The target is a MarR family winged helix-turn-helix transcriptional regulator from an unclassified Nonomuraea.

Target sequence: MDDSAWHIEEASLVLVEATLDAMAALGDLSVPRLRVLLAVDRHGPMNLRSLAGRLDMSLSAAGRVVDRLDTAGLLSRAPAAHSRREIRITTTPAGREVLERLRAARRQRIGQALEKLAPDDHATLVRVLRRLTEAADS

Starting binder sequence: LKAKKSGRPYTRREVDHALFELFDKWWAEGLGGDYDASDEEIEDLADAIVMNGADDVDEALEEVDDWSPASLAKLLRAARRRAP

This is the structural model for those sequences.
């Protein structure tokens, strides 16, 4: 019987709701733009083809989203440090600030849910979640 | 939209699985927009999800394709409240 996995899936919806609420708090970023911004920030500088492939987008669709984010000052294009012919898409300080606000808002909402736990349960959950993350990453 | 009447009501686990699958597809397909659904639209779709479970996730996905993140969050909460 796999009841433990079902409980984890149920708990994951709390995280999904926190993510959706955090996105709503940011307001204006469409899902495609947010997906692109997160991918570039997480995986470092990349060219458009790599970005499009990672997100399963057409090259033209990815290009349009990157253009909008560049115009908004959240991404930039620059030649790679080791090759002037290779253009790398990177996050800007403004783009990183937007993502940090998203992440902080999500953590705050998760924290509000955790505050409803008894202190011993809160401490136990944090300890066990740390161990679970280590096991999944191995 | 059809109701599944051949067996027992959907369990909380089945509803939670359908909701997770809905969000996963919504995110993976790059859906979402700025449509703020009314409370009635949210409650009606929540009822449909509880009654139909994963069998109709693709139909629910078509309805929420331009919904704002706030509206989708409200839908998830509404459906979870209804699940036994």
């Amino acid at each position: 019987m796999d009841d433990s996995a079902w409980h984890i899936e149920e708990a994951s919806l709390v995280l999904v709701e926190a993510t959706l609420d955090a996105m709503a708090a940011l307001g204006d970023l469409s899902v495609p733009r947010l997906r692109v911004l997160l991918a570039v920030d997480r995986h470092g500088p990349m060219n458009l083809r790599s970005l499009a492939g990672r997100l399963d987008m057409s090259l033209s669709a990815a290009g349009r989203v990157v253009d909008r984010l560049d115009t908004a000052g959240l991404l930039s294009r620059a030649p790679a440090a080791h090759s002037r012919r290779e253009i790398r898409i990177t996050t800007t300080p403004a783009g990183r600030e937007v993502l940090e606000r998203l992440r902080a808002a999500r953590r705050q909402r998760i924290g509000q849910a955790l505050e409803k736990l008894a202190p011993d349960d809160h401490a136990t959950l944090v300890r066990v979640l740390r161990r679970l993350t280590e096991a999944a990453d191995s | 939209l059809k109701a599944k009447k051949s067996g027992r009501p959907y369990t909380r686990r089945e509803v939670d699985h359908a909701l997770f699958e809905l969000f996963d597809k919504w995110w993976a397909e790059g859906l979402g927009g700025d449509y703020d659904a009314s409370d009635e639209e949210i409650e009606d779709l929540a009822d449909a999800i509880v009654m139909n479970g994963a069998d109709d996730v693709d139909e629910a996905l078509e309805e929420v394709d331009d919904w704002s993140p706030a509206s989708l969050a409200k839908l998830l909460r509404a459906a979870r409240r209804r699940a036994p």

All structures and outcomes described here are computer predictions, and none has been confirmed by experiment.

## Round 1: position 19

The change p.Leu19Val, in the binder's first helix, comes out ahead in the prediction. Leucine rests against target Leu13, whereas the shorter valine only grazes it. Elsewhere, binder Trp26 gains a backbone hydrogen bond to target Arg35, Pro69 reaches target Val31, and Arg77 pairs with target Glu17, which binder Leu76 leaves. The benefit may therefore come from the interface resettling. This design becomes the incumbent, the best so far and the basis for further changes.

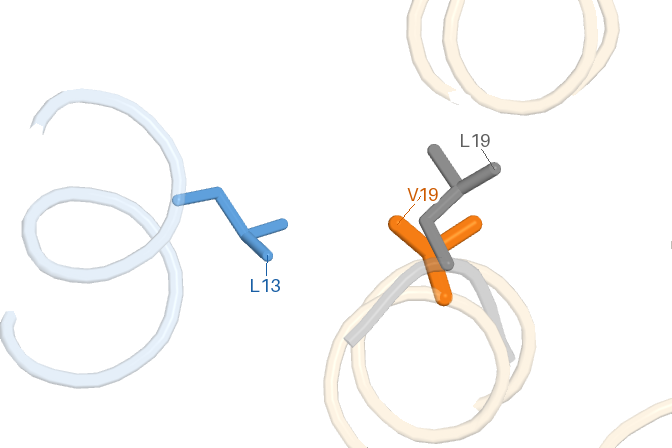
The change p.Leu19Val beside target Leu13, with the old side chain gray, the new one orange and the target blue. Each close-up shows one of several predicted models, with close polar atoms joined by dashes; the discussion ignores those that don't recur across predictions.

## Round 2: position 10

With p.Tyr10Pro, the binder underperforms badly in silico, and no reliable bound structure emerges. This loop tyrosine has no steady contact with the target, so contacts do not explain the loss. Proline restricts the backbone and may distort the approach to the first helix. Tyrosine stays.

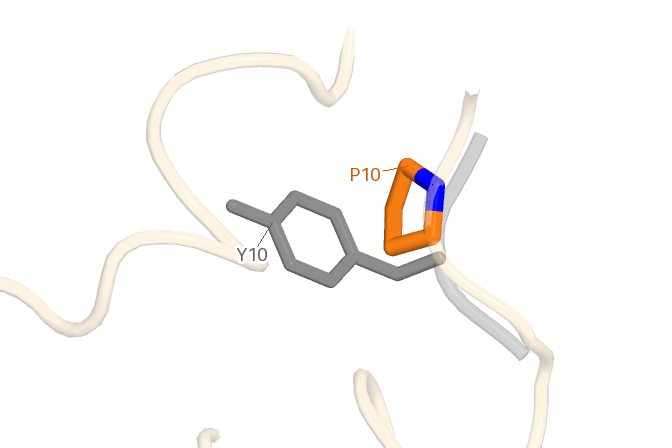
The change p.Tyr10Pro laid onto the incumbent's pose, with no target residue near enough to draw.

## Round 3: position 69

The calculation disfavors p.Pro69Ala. In the binder's fourth helix, the proline ring fits against target Leu20, Met23, Ala24 and Val31, while alanine keeps only Leu20 and Met23. Binder Trp26 and Trp27 also lose their backbone hydrogen bonds to target Arg35. Proline's shape seems to suit this hydrophobic patch, and it is retained.

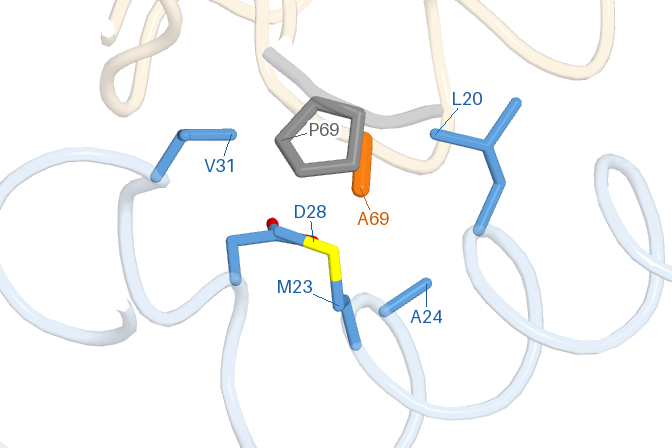
The change p.Pro69Ala among target Leu20, Met23, Ala24 and Val31.

## Round 4: positions 12, 13 and 77

Together, p.Arg12Asn, p.Arg13Phe and p.Arg77Leu are predicted to weaken binding sharply, leaving the binder's placement uncertain. In the incumbent, all three arginines form salt bridges with the target: Arg12 with Glu10, Arg13 with Asp3, and Arg77 with Glu17 and Asp21. Neutral replacements cannot pair with those acids, a plausible cause, though no single change can be blamed. All are discarded.

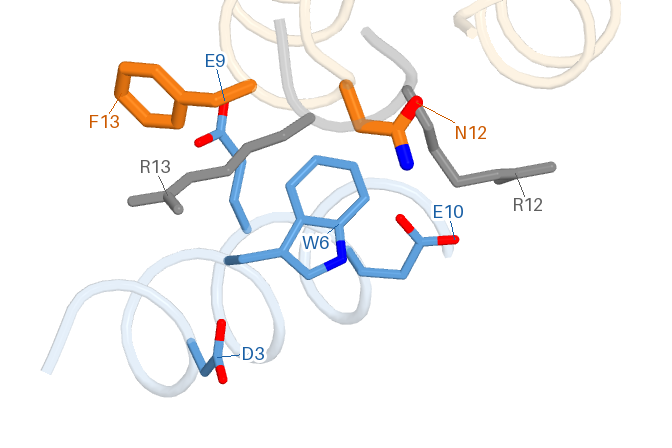
The changes p.Arg13Phe and p.Arg12Asn near target Asp3, Trp6, Glu9 and Glu10.

## Round 5: position 30

The p.Gly30Ile variant falls far behind in the prediction and has no dependable docked structure. Gly30 lies in the loop after the binder's first helix, just brushing target Arg35. Glycine permits backbone angles that a branched residue resists, so isoleucine may disrupt the turn or crowd the target. Glycine remains.

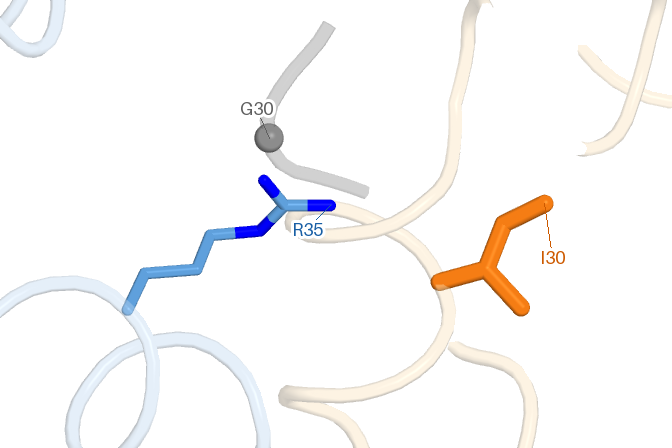
The change p.Gly30Ile laid onto the incumbent's pose beside target Arg35.

## Round 6: position 9

Introducing p.Pro9Lys makes the binder underperform in silico. Neither residue holds a steady target contact from this loop, although binder Phe20 slips off target Val16. The contacts offer no direct explanation; perhaps proline's rigidity helps position the helix that follows. The change is dropped.

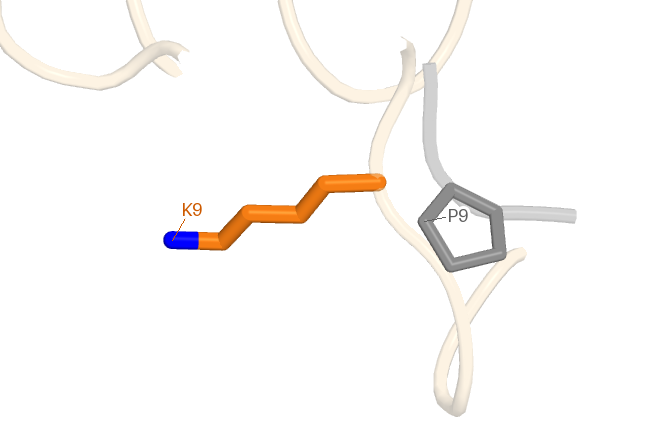
The change p.Pro9Lys, with the old binder laid onto the new pose and no target residue near enough to draw.

## Round 7: position 73

The change p.Ala73Met is strongly disfavored by the calculation. Alanine, in the binder's fourth helix, sits directly against target Leu20; with methionine, the complex cannot be placed with confidence. Both side chains are nonpolar, which points to size as the likely problem. The incumbent keeps alanine.

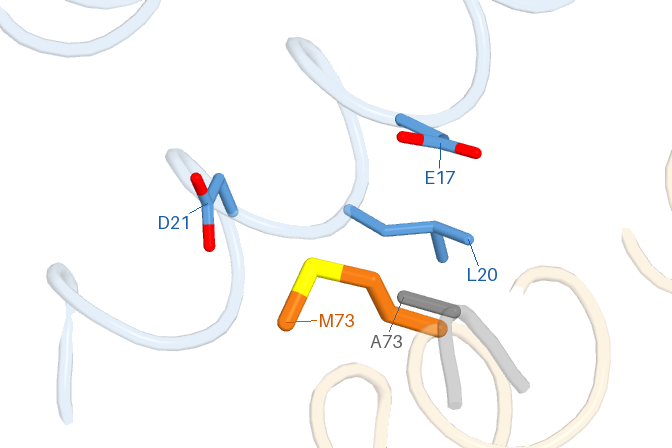
The change p.Ala73Met near target Glu17, Leu20 and Asp21.

## Round 8: position 12

On its own, p.Arg12Ser comes out far behind in the prediction. The salt bridge to target Glu10 disappears, and the short serine finds no steady partner. Binder Pro69 also loses target Leu20 and Val31, while a backbone hydrogen bond to target Arg35 passes from binder Trp26 to Ala28. Arginine's reach and charge appear to steady the wider interface, and it stays.

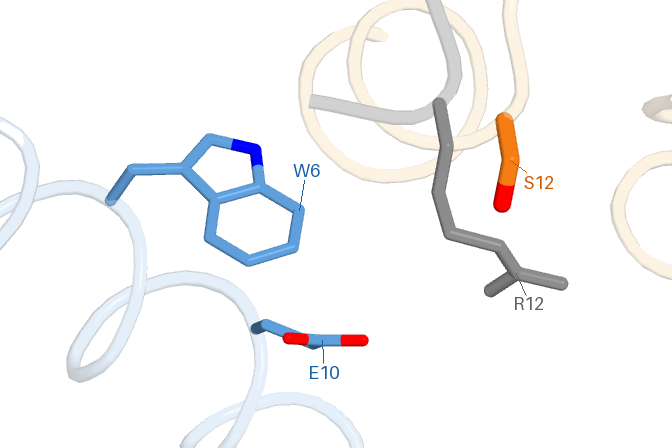
The change p.Arg12Ser near target Trp6 and Glu10.

## Round 9: positions 13, 69 and 76

The combination of p.Arg13Phe, p.Pro69Ile and p.Leu76Pro underperforms severely in silico, yielding no trustworthy complex. It removes the salt bridge to target Asp3 and replaces the ring fitted against target Leu20 and Met23. Binder Leu76 only skims target Val16 and Leu20, but a proline there could break the fourth helix. Any of these might be responsible, and none is kept.

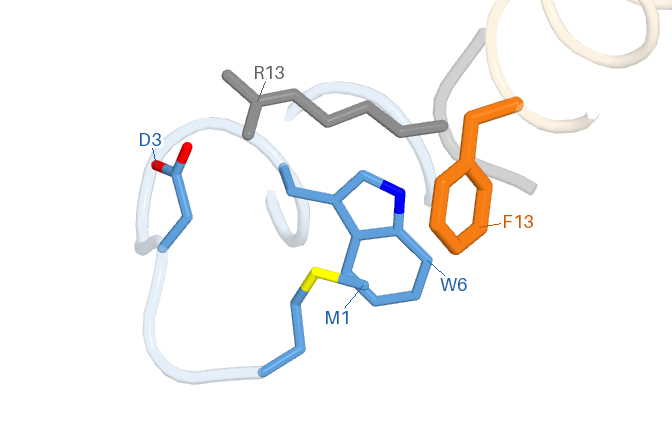
The change p.Arg13Phe laid onto the incumbent's pose near target Met1, Asp3 and Trp6.

## Round 10: position 73

A large loss of binding is predicted for p.Ala73Trp. Alanine's close contact with target Leu20 gives way to an uncertain binding arrangement, as it does with methionine. Two bulky replacements with the same result suggest that the helix lies too near the target to admit a large side chain. Alanine stays.

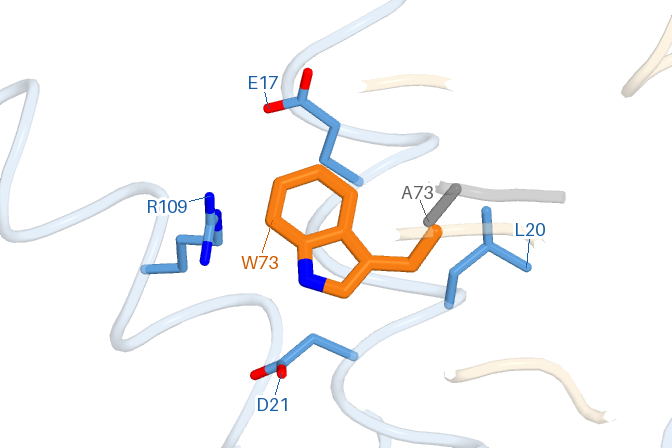
The change p.Ala73Trp near target Glu17, Leu20, Asp21 and Arg109.

## Round 11: position 13

The calculation heavily disfavors p.Arg13Ile and finds no convincing bound structure. Binder Arg13 does two jobs, pairing with target Asp3 and lying against target Trp6. Isoleucine offers nonpolar surface but lacks both the length and the charge. This isolated change suggests that losing Arg13 could be enough to account for rounds 4 and 9. Arginine is retained.

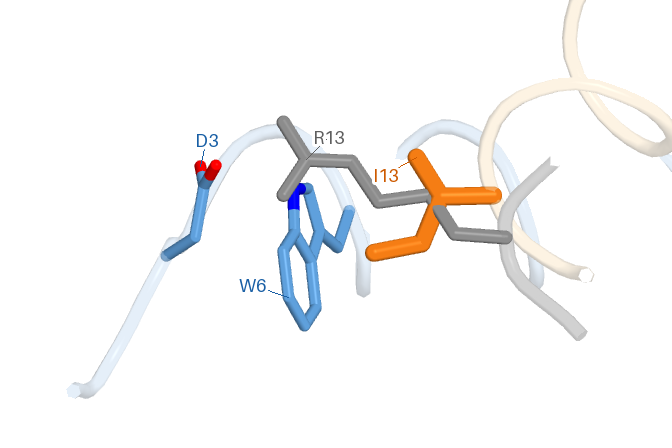
The change p.Arg13Ile beside target Asp3 and Trp6.

## Round 12: position 20

With p.Phe20Leu, the design lands far behind in the prediction, and its placement becomes unreliable. The phenylalanine, in the binder's first helix, covers target Leu13 and Val16. Leucine is also hydrophobic but smaller, and probably cannot fill the space as the flat ring does. The incumbent stands.

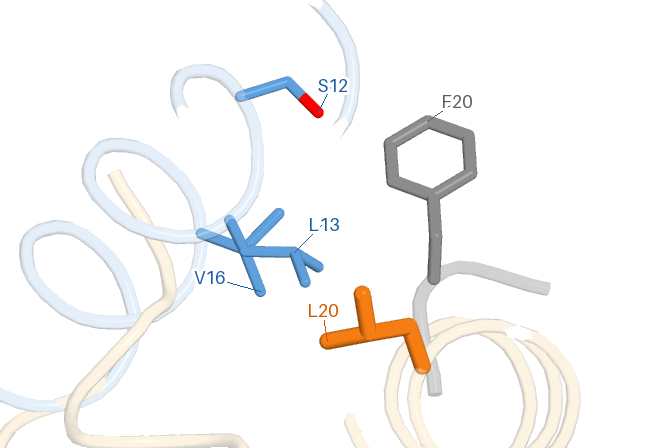
The change p.Phe20Leu laid onto the incumbent's pose near target Ser12, Leu13 and Val16.

## Round 13: position 16

The change p.Asp16Met is predicted to weaken binding. Binder Asp16 touches target Leu13 and sits close to the like charge of target Glu10. Methionine removes that repulsion and rests on Glu10, but gives up Leu13. Binder Phe20 also loses target Val16, and Pro69 loses target Val31. The lost packing seems to outweigh any electrostatic relief, so aspartate remains.

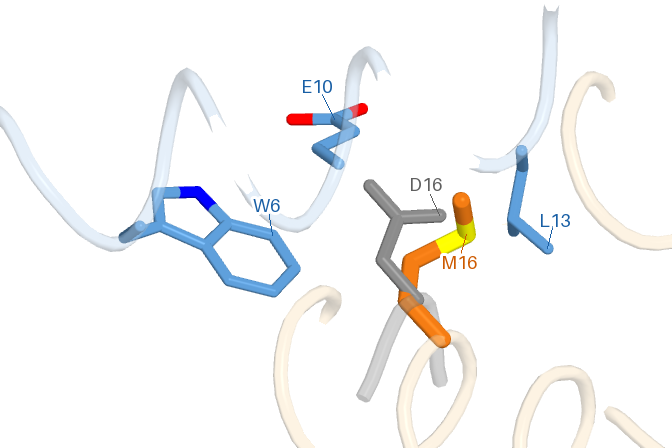
The change p.Asp16Met near target Trp6, Glu10 and Leu13.

## Round 14: positions 13, 31 and 72

Combining p.Arg13Glu, p.Leu31Tyr and p.Leu72Gln puts the binder far behind in the prediction, without a credible docked structure. Glutamate brings a negative charge toward target Asp3, and glutamine places a polar group where leucine meets target Leu20. Binder Leu31, in a loop, only grazes target Val31 and Arg35. The charge reversal is a likely culprit, but the effects cannot be separated. All three are dropped.

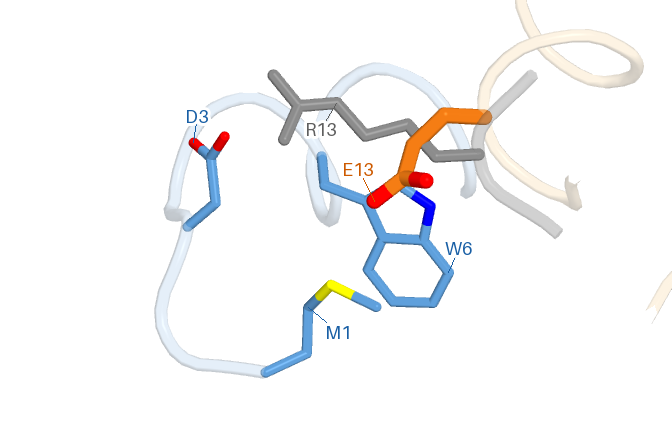
The change p.Arg13Glu laid onto the incumbent's pose near target Met1, Asp3 and Trp6.

## Round 15: positions 27, 30 and 70

The set p.Trp27Arg, p.Gly30Phe and p.Ala70Leu is strongly disfavored by the calculation, which cannot settle on a complex. Binder Trp27 lies against target Met23, Arg35 and Leu38; arginine would trade that broad ring for a positive charge near Arg35. The other changes add bulk at the loop glycine and beside target Ala24. Their individual costs are unknown, and the incumbent is unchanged.

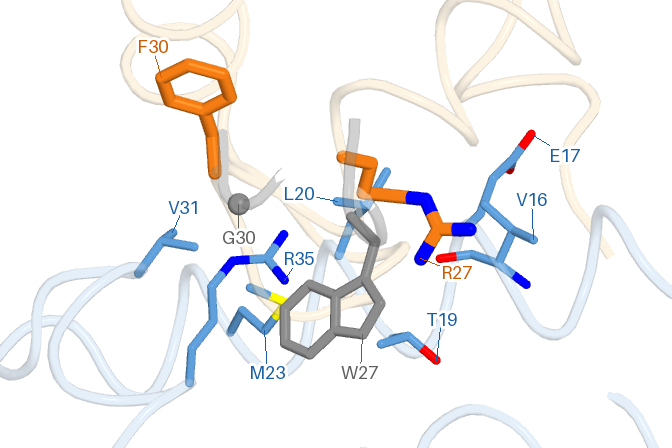
The changes p.Trp27Arg and p.Gly30Phe laid onto the incumbent's pose near target Leu20, Met23, Val31 and Arg35.

## Round 16: positions 19, 72 and 76

A design carrying p.Val19Tyr, p.Leu72Val and p.Leu76Val greatly underperforms in silico and has no secure placement. Tyrosine may crowd target Leu13, which Val19 only brushes. The two new valines shorten side chains facing target Leu20, and valine also suits a helix less well than leucine. Either effect could contribute, and the set is discarded.

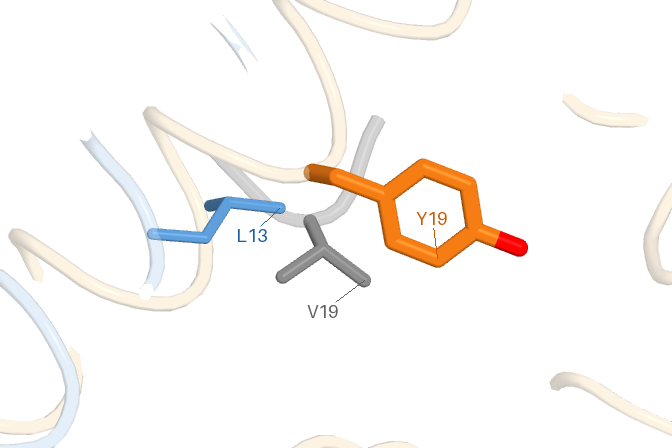
The change p.Val19Tyr laid onto the incumbent's pose beside target Leu13.

## Round 17: positions 12, 23 and 80

Binding is predicted to weaken greatly with p.Arg12Val, p.Phe23Asp and p.Arg80Leu, and the bound arrangement is left in doubt. Binder Arg12 and Arg80 can no longer form their salt bridges to target Glu10 and Glu17, respectively. Aspartate puts a charge where Phe23 covers target Val16 and Leu20, probably a costly place to bury one. Blame cannot be apportioned, and none is carried forward.

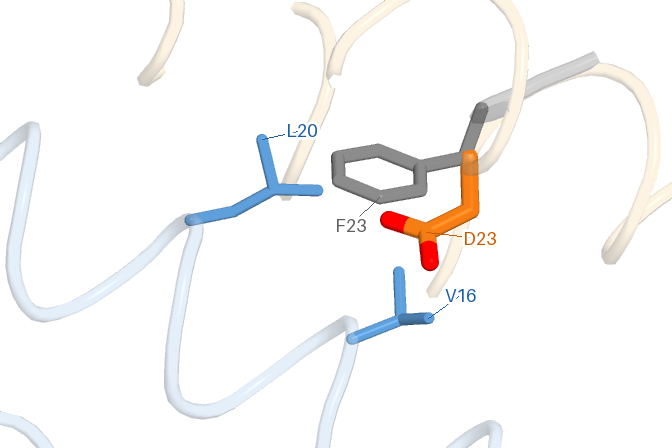
The change p.Phe23Asp laid onto the incumbent's pose near target Val16 and Leu20.

## Round 18: positions 19, 26 and 31

Made together, p.Val19Leu, p.Trp26Ile and p.Leu31Lys outperform the incumbent in silico. The restored Leu19 again rests on target Leu13. Ile26 meets target Val31, giving up tryptophan's contacts with target Leu20 and Met23 and its backbone hydrogen bond to Arg35. Lys31 only skims target Val31 and Pro32.

Elsewhere, binder Asp34 gains a salt bridge to target Arg33, and binder Ala28 a backbone hydrogen bond to target Arg35. Binder Phe20 moves from target Leu13 and Val16 to Ser12, and Trp27 leaves target Met23. The smaller Ile26 may let the neighboring loop settle closer, but no one change can take the credit. This design becomes the incumbent.

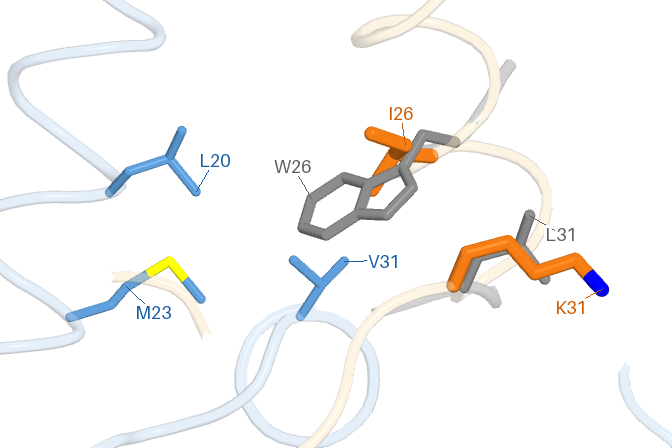
The changes p.Trp26Ile and p.Leu31Lys near target Leu20, Met23 and Val31.

## Round 19: position 33

The p.Gly33Met variant comes out about level in the prediction. Glycine just brushes target Ser30, and methionine adds only glancing contacts with target Pro32 and Arg33. This loop position seems to have room for a side chain but little use for this one. The incumbent keeps glycine.

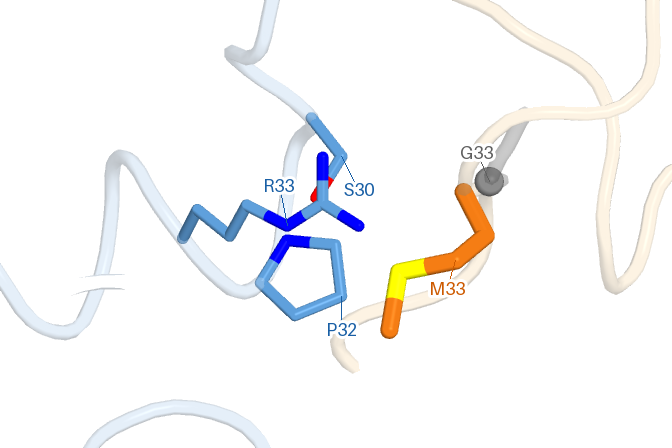
The change p.Gly33Met near target Ser30, Pro32 and Arg33.

## What the target wants from a binder

The best design overall comes from round 18. It differs from the start only by p.Trp26Ile and p.Leu31Lys, yet it comes out far ahead of the start in the prediction, with a confidently modelled interface.

Final binder sequence: LKAKKSGRPYTRREVDHALFELFDKIWAEGKGGDYDASDEEIEDLADAIVMNGADDVDEALEEVDDWSPASLAKLLRAARRRAP

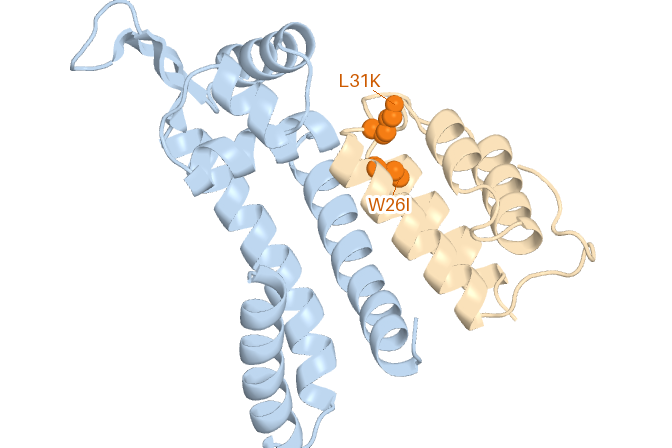
The final complex, with the target pale blue, the binder pale orange and side chains that differ from the start as orange spheres.

The predictions favor a closely fitted hydrophobic center. Binder Phe23, Pro69, Leu72 and Ala73 surround target Leu20, with single changes supporting proline at 69 and a small residue at 73. Binder Leu19 and Leu76 meet target Leu13, although position 19 also accepts valine, and position 20 prefers phenylalanine to leucine. At the end of the binder's first helix, Ile26 and Trp27 cover target Val31, and Trp27 extends to Leu34, Arg35 and Leu38.

Around this center, the predictions favor complementary charges. Binder Arg12 and Arg13, near target Glu10 and Asp3, have the clearest support. Binder Arg77 pairs with target Glu17 and Asp21, Arg80 now with Glu10, and Asp34 with Arg33, though none of these is tested alone.

The calculations argue against removing the arginines at binder positions 12 and 13, adding bulk at Ala73 or Gly30, and, less directly, putting polar groups against target Leu20. They also advise care with binder Pro9, Tyr10 and Asp16, where replacements lose ground even though the original residues look idle or poorly matched.